Scientist: What surface does the binder cover on this N-acetylmuramoyl-L-alanine amidase from Cytophagales?

Colleague: Mainly two helices with exposed hydrophobic side chains, plus loops near both ends of the chain. Every structure and outcome here is computed, with no experimental support.

Scientist: The target sequence is MAICPFAYWMPVKTKQEQRRQGAEPLGLILHISNSRRNTLAGLLATFSPGGSNPFPSHFGVQTDGKLGQFIDTKYHDWAEEWSTKYISIECAASPGDSLTVQQLYTVATLYAWLYEEHSVTFDLANKPGDAGLGYHSMEKTGHTSCPGPNVIAQRPSILSIAQVMAFSQTTPSYW

The starting minibinder is SVEEYLRSRGLSKEEIEEIKEHFREFKKRIAERGGIDYEFIDEFFSSMSEELLRKLLSIITERPER

Structure prediction before any mutation:
């Protein structure tokens, strides 16, 4: 069971019995919500039954860096089959945006926690099946524009900070 | 390696160790508080020296070099 201790726990009301049996996730997939104005409550509403996007991610992050969790990381999300091997995050951002500094920090902190909780690695994932920090459109060029080139280019910065966070500790975790 | 990358971005070995200590404290405080928001992030950045903060922010906001 893995609920992130620094995320606001906001479980999506759906049938959650799609379990990741016995395998650790390969990493984290970045998505954007297509509106920088989305709040965590708004994301939860879009992900809920009857919502405009009823395919919830595990996490969501507002432009101010506030982190929410919608699905326990022991389950896979309701994404495409290739992406069910990853944890996922929906970042409040409009098309063409870069993530805010606050969002980059939160995502890096989340990734360091995923390293400790799920043994993800500090690699760039550039195609389905790669270990590391990936993005929605990595499965096929032209399949979707999510999350866009600026967010894709921010992945090395996220990983650098995440790795420093993860390796700042030589004793048992403080999470 | 991330240490090689940070060194290439102009951080000394000593500055990298200082960053690690700040993040160790950050993780401890997250565990005590139970959440991340703007005020928490702002407080963390306020606890860092101005020079180190500037270097760290340039890494966070900059596109990767090649």
């Amino acid at each position: 069971m893995a609920i992130c201790p620094f995320a606001y726990w906001m479980p999506v009301k759906t049938k959650q019995e799609q379990r990741r049996q016995g395998a650790e996730p390969l990493g984290l997939i970045l998505h954007i919500s297509n509106s920088r104005r989305n709040t965590l409550a708004g994301l939860l509403a879009t992900f809920s039954p009857g919502g405009s996007n009823p395919f919830p991610s595990h996490f969501g992050v507002q432009t101010d860096g506030k982190l929410g969790q919608f699905i326990d990381t022991k389950y896979h999300d309701w994404a495409e089959e290739w992406s069910t091997k990853y944890i996922s995050i929906e970042c409040a951002a409009s098309p063409g945006d870069s993530l805010t500094v606050q969002q980059l920090y939160t995502v890096a902190t989340l990734y360091a926690w995923l390293y400790e909780e799920h043994s993800v690695t500090f690699d760039l994932a550039n195609k389905p099946g790669d270990a590391g920090l990936g993005y929605h459109s990595m499965e096929k060029t032209g399949h979707t524009s999510c999350p866009g080139p600026n967010v894709i280019a921010q992945r090395p910065s996220i990983l650098s900070i995440a790795q420093v966070m993860a390796f700042s500790q030589t004793t048992p975790s403080y999470w | 390696s991330v240490e090689e990358y940070l060194r290439s971005r102009g951080l000394s070995k000593e500055e990298i160790e200082e960053i690690k200590e700040h993040f160790r404290e950050f993780k401890k405080r997250i565990a005590e508080r139970g959440g991340i928001d703007y005020e928490f992030i702002d407080e963390f950045f306020s606890s860092m020296s101005e020079e180190l903060l500037r270097k760290l922010l340039s890494i966070i906001t900059e596109r990767p070099e090649r």

Would a step with methionine in place of the binder's Tyr5 and leucine in place of Ile60 outcompete that start?

Colleague: Yes, by a wide predicted margin, making it the current lead. Met5 rests on target Ser160, as tyrosine does. In the binder's fourth helix, Leu60 keeps target Leu104 and Ile161, leaves Val101 and Tyr105, and gains a backbone hydrogen bond to Ser157. Either mutation could be responsible.

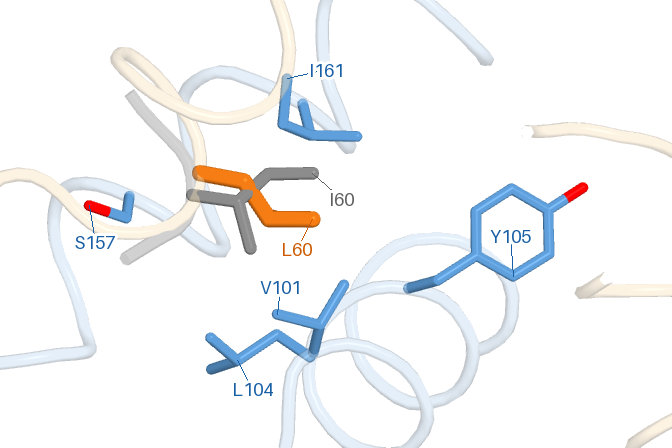
Leucine in place of Ile60 near target Leu104, Ser157 and Ile161, with old side chains gray, new ones orange and target residues blue. The close-ups each come from a single predicted structure, whose polar contacts are dashed; the description keeps to bonds found in a majority of the models.

Scientist: Is glutamine in place of Lys20, with phenylalanine in place of Lys27, a gain or a loss?

Colleague: A large predicted loss, with no reliable pose. In the lead's second helix, Lys20 touches target Ser168, while Lys27 pairs with Glu116's opposite charge and lies against Met165 and Trp175. A rigid ring may fit poorly there.

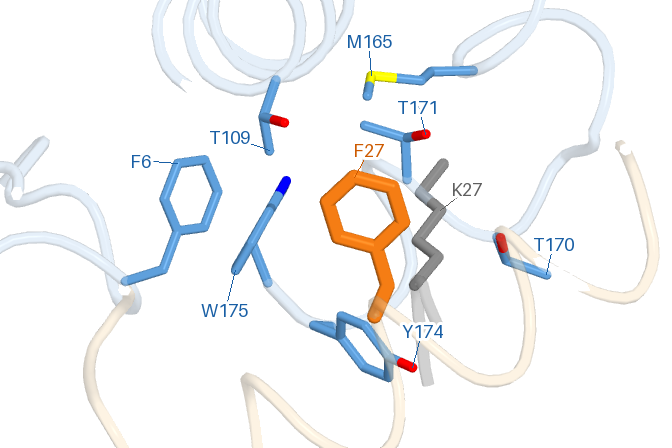
Phenylalanine in place of Lys27 near target Met165, Tyr174 and Trp175.

Scientist: Would lysine in place of Glu17 and leucine in place of Lys20 improve the current lead?

Colleague: Yes, a predicted improvement, and both carry forward. Position 17 has no lasting target contact either way. Leu20 keeps lysine's contact with target Ser168 and may suit the nearby hydrophobic surface, though the contacts don't explain the gain.

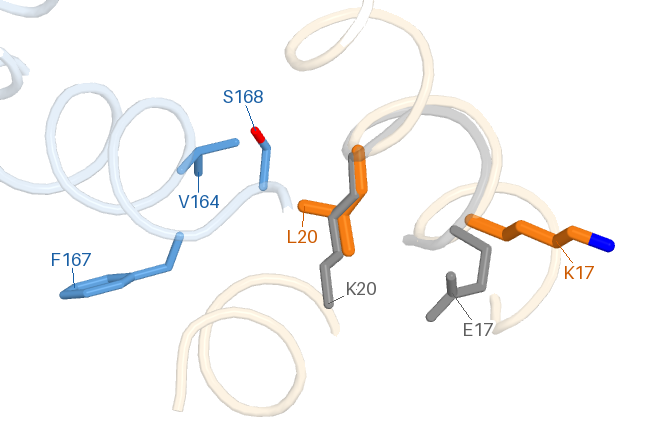
Leucine in place of Lys20 and lysine in place of Glu17, with target Val164, Phe167 and Ser168.

Scientist: Would valine in place of Phe23 and serine in place of Thr61 outcompete the current lead?

Colleague: Plausibly not; they look evenly matched, so the lead stays. The binder sits differently, with the smaller Val23 keeping target Met165 but trading Ile161 and Val164 for Ser168 and Thr170. Ser61 hydrogen-bonds to target Ser157, which threonine only grazes, perhaps compensating.

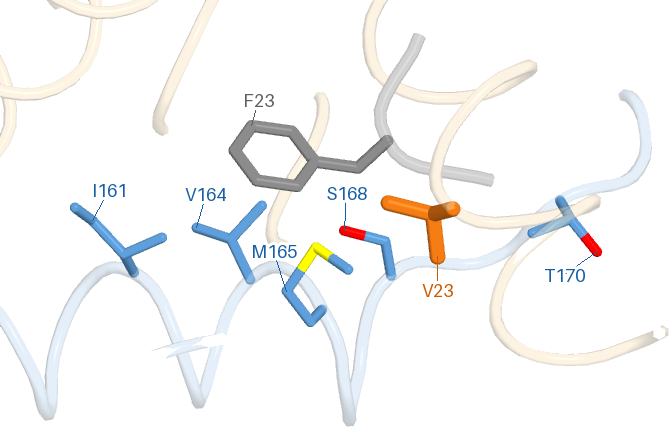
Valine in place of Phe23 near target Ile161, Val164 and Met165.

Scientist: How does isoleucine in place of Lys28, with phenylalanine in place of Leu60, affect binding?

Colleague: Seemingly a heavy loss, and the modelled pose is unreliable. The lead's Lys28 lies against target Tyr174, and Leu60 fits between Leu104 and Ile161. Phenylalanine may overfill that space, though the mutations aren't separable.

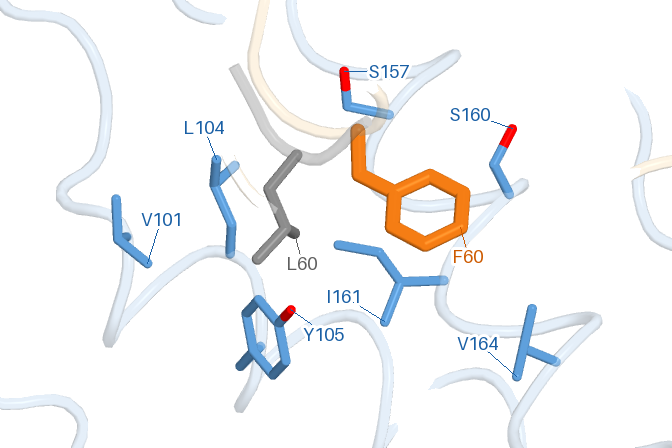
Phenylalanine in place of Leu60 among target Leu104, Tyr105 and Ile161.

Scientist: Would alanine in place of Gly35 and glycine in place of Tyr38 be an improvement?

Colleague: No, a major predicted setback. Ala35, in a binder loop, packs on target Tyr8, which glycine only brushes. Removing Tyr38's ring sacrifices packing on target Asp64 and Gln102, and glycine may also loosen the binder's third helix.

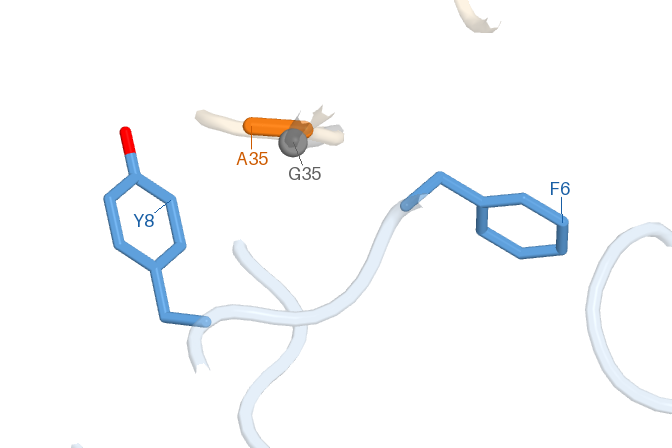
Alanine in place of Gly35 beside target Phe6 and Tyr8.

Scientist: Would methionine in place of both Ile59 and Leu60 beat the current lead?

Colleague: No, it is expected to lose badly. Both positions give up packing on target Ile161 and backbone hydrogen bonds to Ser157, and the binder shifts. Flexible methionines may anchor this helix less well than branched side chains.

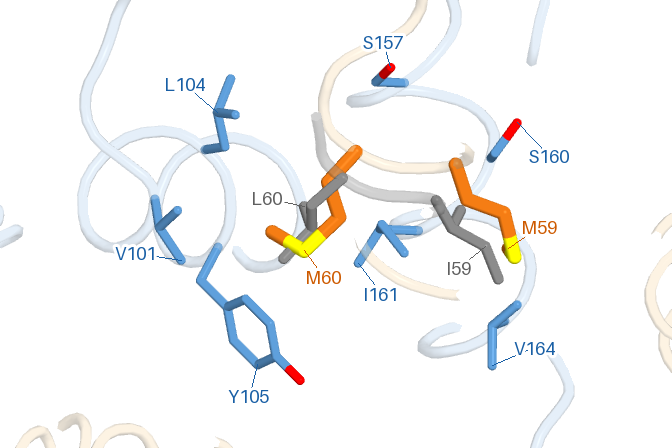
Methionine in place of Ile59 and Leu60 near target Ser157 and Ile161.

Scientist: Do we gain or lose with phenylalanine in place of Ile30 and tyrosine in place of Ile36?

Colleague: We lose heavily in the prediction, and no dependable pose emerges. Both isoleucines pack on target Phe6, and Ile36's backbone hydrogen-bonds to those of target Phe6 and Leu67. Larger rings may disrupt that close approach.

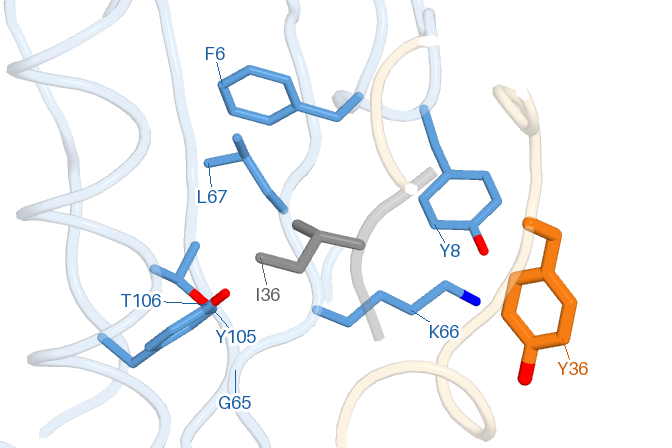
Tyrosine in place of Ile36, overlaid on the earlier pose, near target Phe6, Leu67 and Thr106.

Scientist: Would switching to tryptophan in place of Tyr38 and phenylalanine in place of Leu57 help?

Colleague: No, a severe predicted setback, leaving the pose uncertain. The lead's Tyr38 rests on target Asp64 and Gln102, and Leu57 on Val101. Either site may lack room for more bulk.

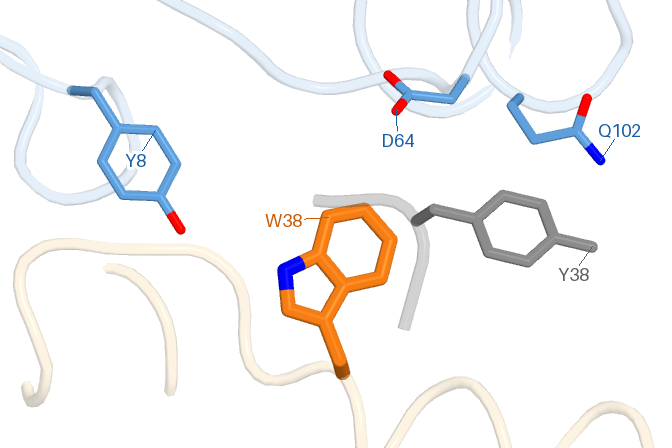
Tryptophan in place of Tyr38, overlaid on the earlier pose, near target Tyr8, Asp64 and Gln102.

Scientist: Would alanine in place of Arg24 and glutamate in place of Leu57 outcompete the current lead?

Colleague: No, it is predicted to fall far behind. Ala24 still touches target Ser168 but cannot make arginine's hydrogen bond to that backbone. Glu57 loses target Val101, a nonpolar partner ill suited to a charge. Both changes may contribute.

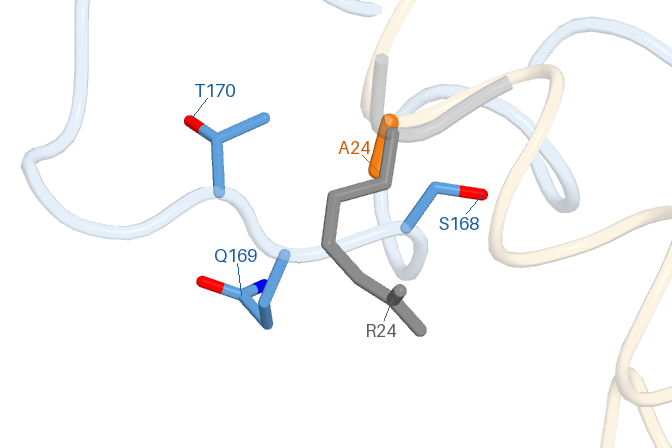
Alanine in place of Arg24 near target Ser168, Gln169 and Thr170.

Scientist: Is serine in place of Met5, with tyrosine in place of Gly35, a gain or a loss?

Colleague: A large computed loss. The short Ser5 loses target Ser160. Tyr35 adds packing on target Ala7 and Tyr8, but the binder's Tyr38 leaves target Gln102, so filling glycine's space may disturb its neighbours.

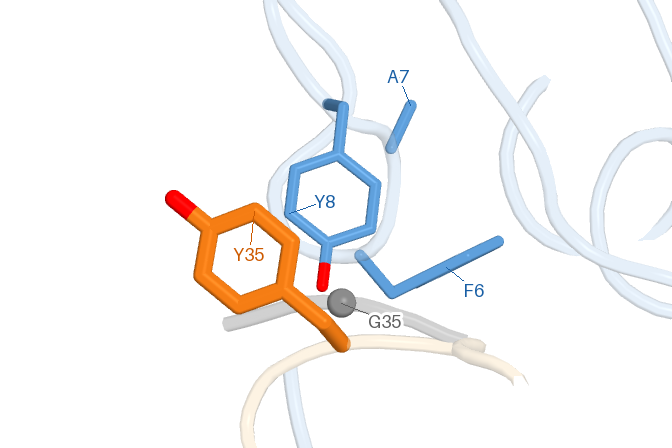
Tyrosine in place of Gly35 beside target Phe6, Ala7 and Tyr8.

Scientist: Would valine in place of Ala31 and glutamate in place of Phe45 improve matters?

Colleague: Yes, a predicted improvement, and this becomes the current lead. Val31 offers target Tyr174 and Trp175 more nonpolar surface than alanine. Glu45 gives up phenylalanine's contact with target Val101 but still packs on Tyr105 and now hydrogen-bonds to it. Tyrosine's hydroxyl suits a carboxylate, although either mutation could explain the gain.

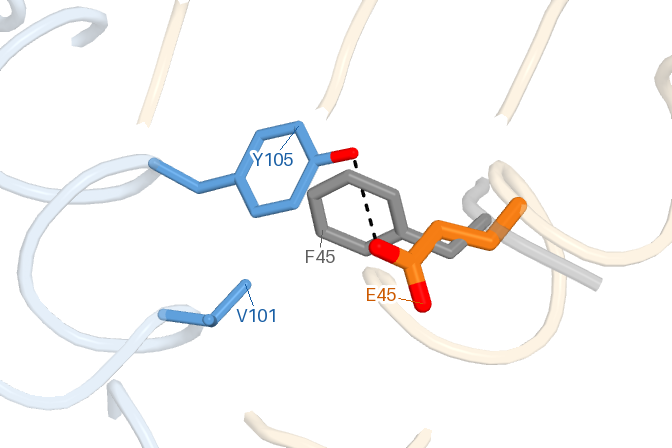
Glutamate in place of Phe45 near target Val101 and Tyr105.

Scientist: Would isoleucine in place of Gly34 and methionine in place of Gly35 beat the current lead?

Colleague: No, plausibly it would lose. Both glycines only skim the target. Ile34 finds no steady partner, and although Met35 packs on target Phe6, Ala7 and Tyr8, the binder's Ile36 loses both backbone hydrogen bonds. The loop may need shapes that glycine adopts most easily.

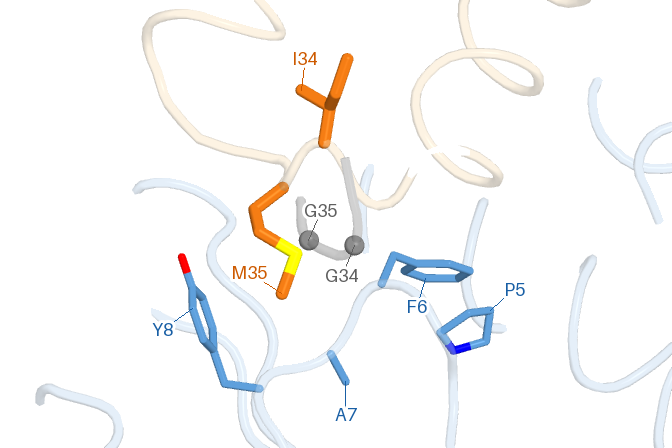
Isoleucine in place of Gly34 and methionine in place of Gly35, with target Pro5, Phe6, Ala7 and Tyr8.

Scientist: Do tyrosine in place of Ile36 and valine in place of Leu60 amount to a gain or a loss?

Colleague: Seemingly a large loss in predicted binding. Val60 keeps leucine's contacts and adds target Val101. Tyr36 hydrogen-bonds to target Thr106's backbone but forfeits the backbone pairing with Phe6 and Leu67. That makes tyrosine the likelier cause, without isolating it.

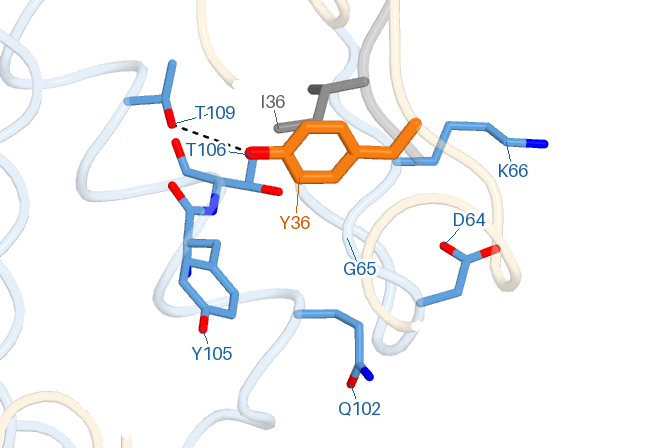
Tyrosine in place of Ile36 near target Gly65, Lys66 and Thr106.

Scientist: Would isoleucine in place of both Lys27 and Leu60 improve on the current lead?

Colleague: No, the prediction is a lateral change, so the lead stays. Ile27 packs on target Met165 and Gln169 where lysine hydrogen-bonds to them, suggesting the charge is dispensable. Ile60 retains leucine's packing but loses the backbone bond to target Ser157.

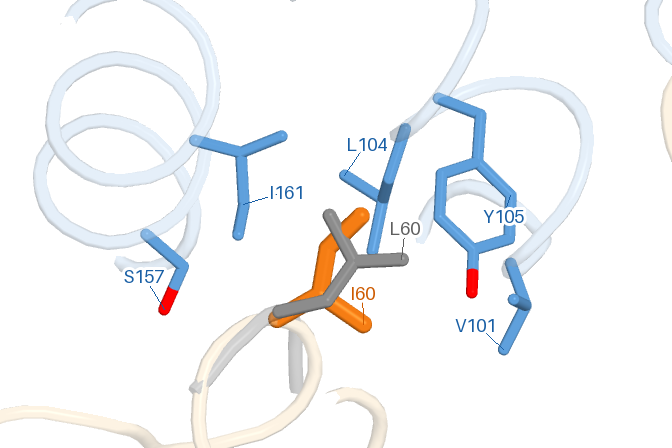
Isoleucine in place of Leu60 near target Leu104, Tyr105, Ser157 and Ile161.

Scientist: Which design comes out best?

Colleague: The one carrying Met5, Lys17, Leu20, Val31, Glu45 and Leu60, which has a confidently modelled interface and is predicted to bind far better than the start: SVEEMLRSRGLSKEEIKEILEHFREFKKRIVERGGIDYEFIDEFESSMSEELLRKLLSILTERPER

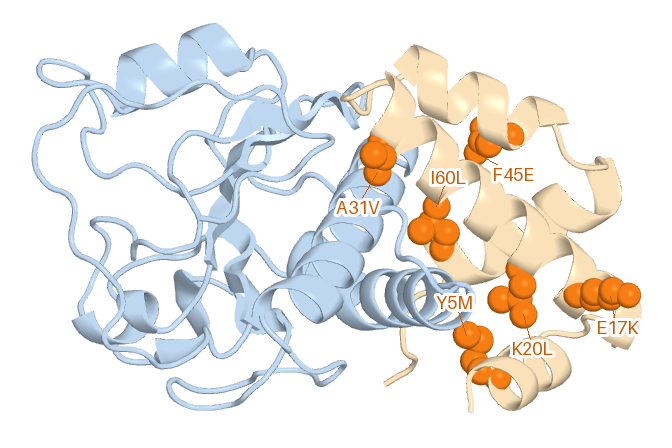
The final complex, with the target pale blue, the binder pale orange and changed side chains as orange spheres.

Scientist: So what does this target want from a binder?

Colleague: The predictions favor a branched aliphatic residue at binder position 60, against target Leu104, Tyr105 and Ile161, with the surrounding backbone bonding to Ser157. Along the other side, they favor Met5 on target Ser160, hydrophobic Phe23 on Met165, Leu20 and hydrogen-bonding Arg24 at Ser168, and Val31 on Tyr174 and Trp175. Binder Glu45 supplies a polar partner for target Tyr105.

They also favor keeping the binder's Gly34, Gly35 and Ile36, apparently preserving backbone pairing with target Phe6 and Leu67, and Tyr38 against Asp64 and Gln102. They disfavor new aromatic rings at binder positions 27, 30, 35, 36, 57 and 60, a charge at 57, and stripping back 5, 24 or 38. Since every step pairs two mutations, each single-position preference remains an inference.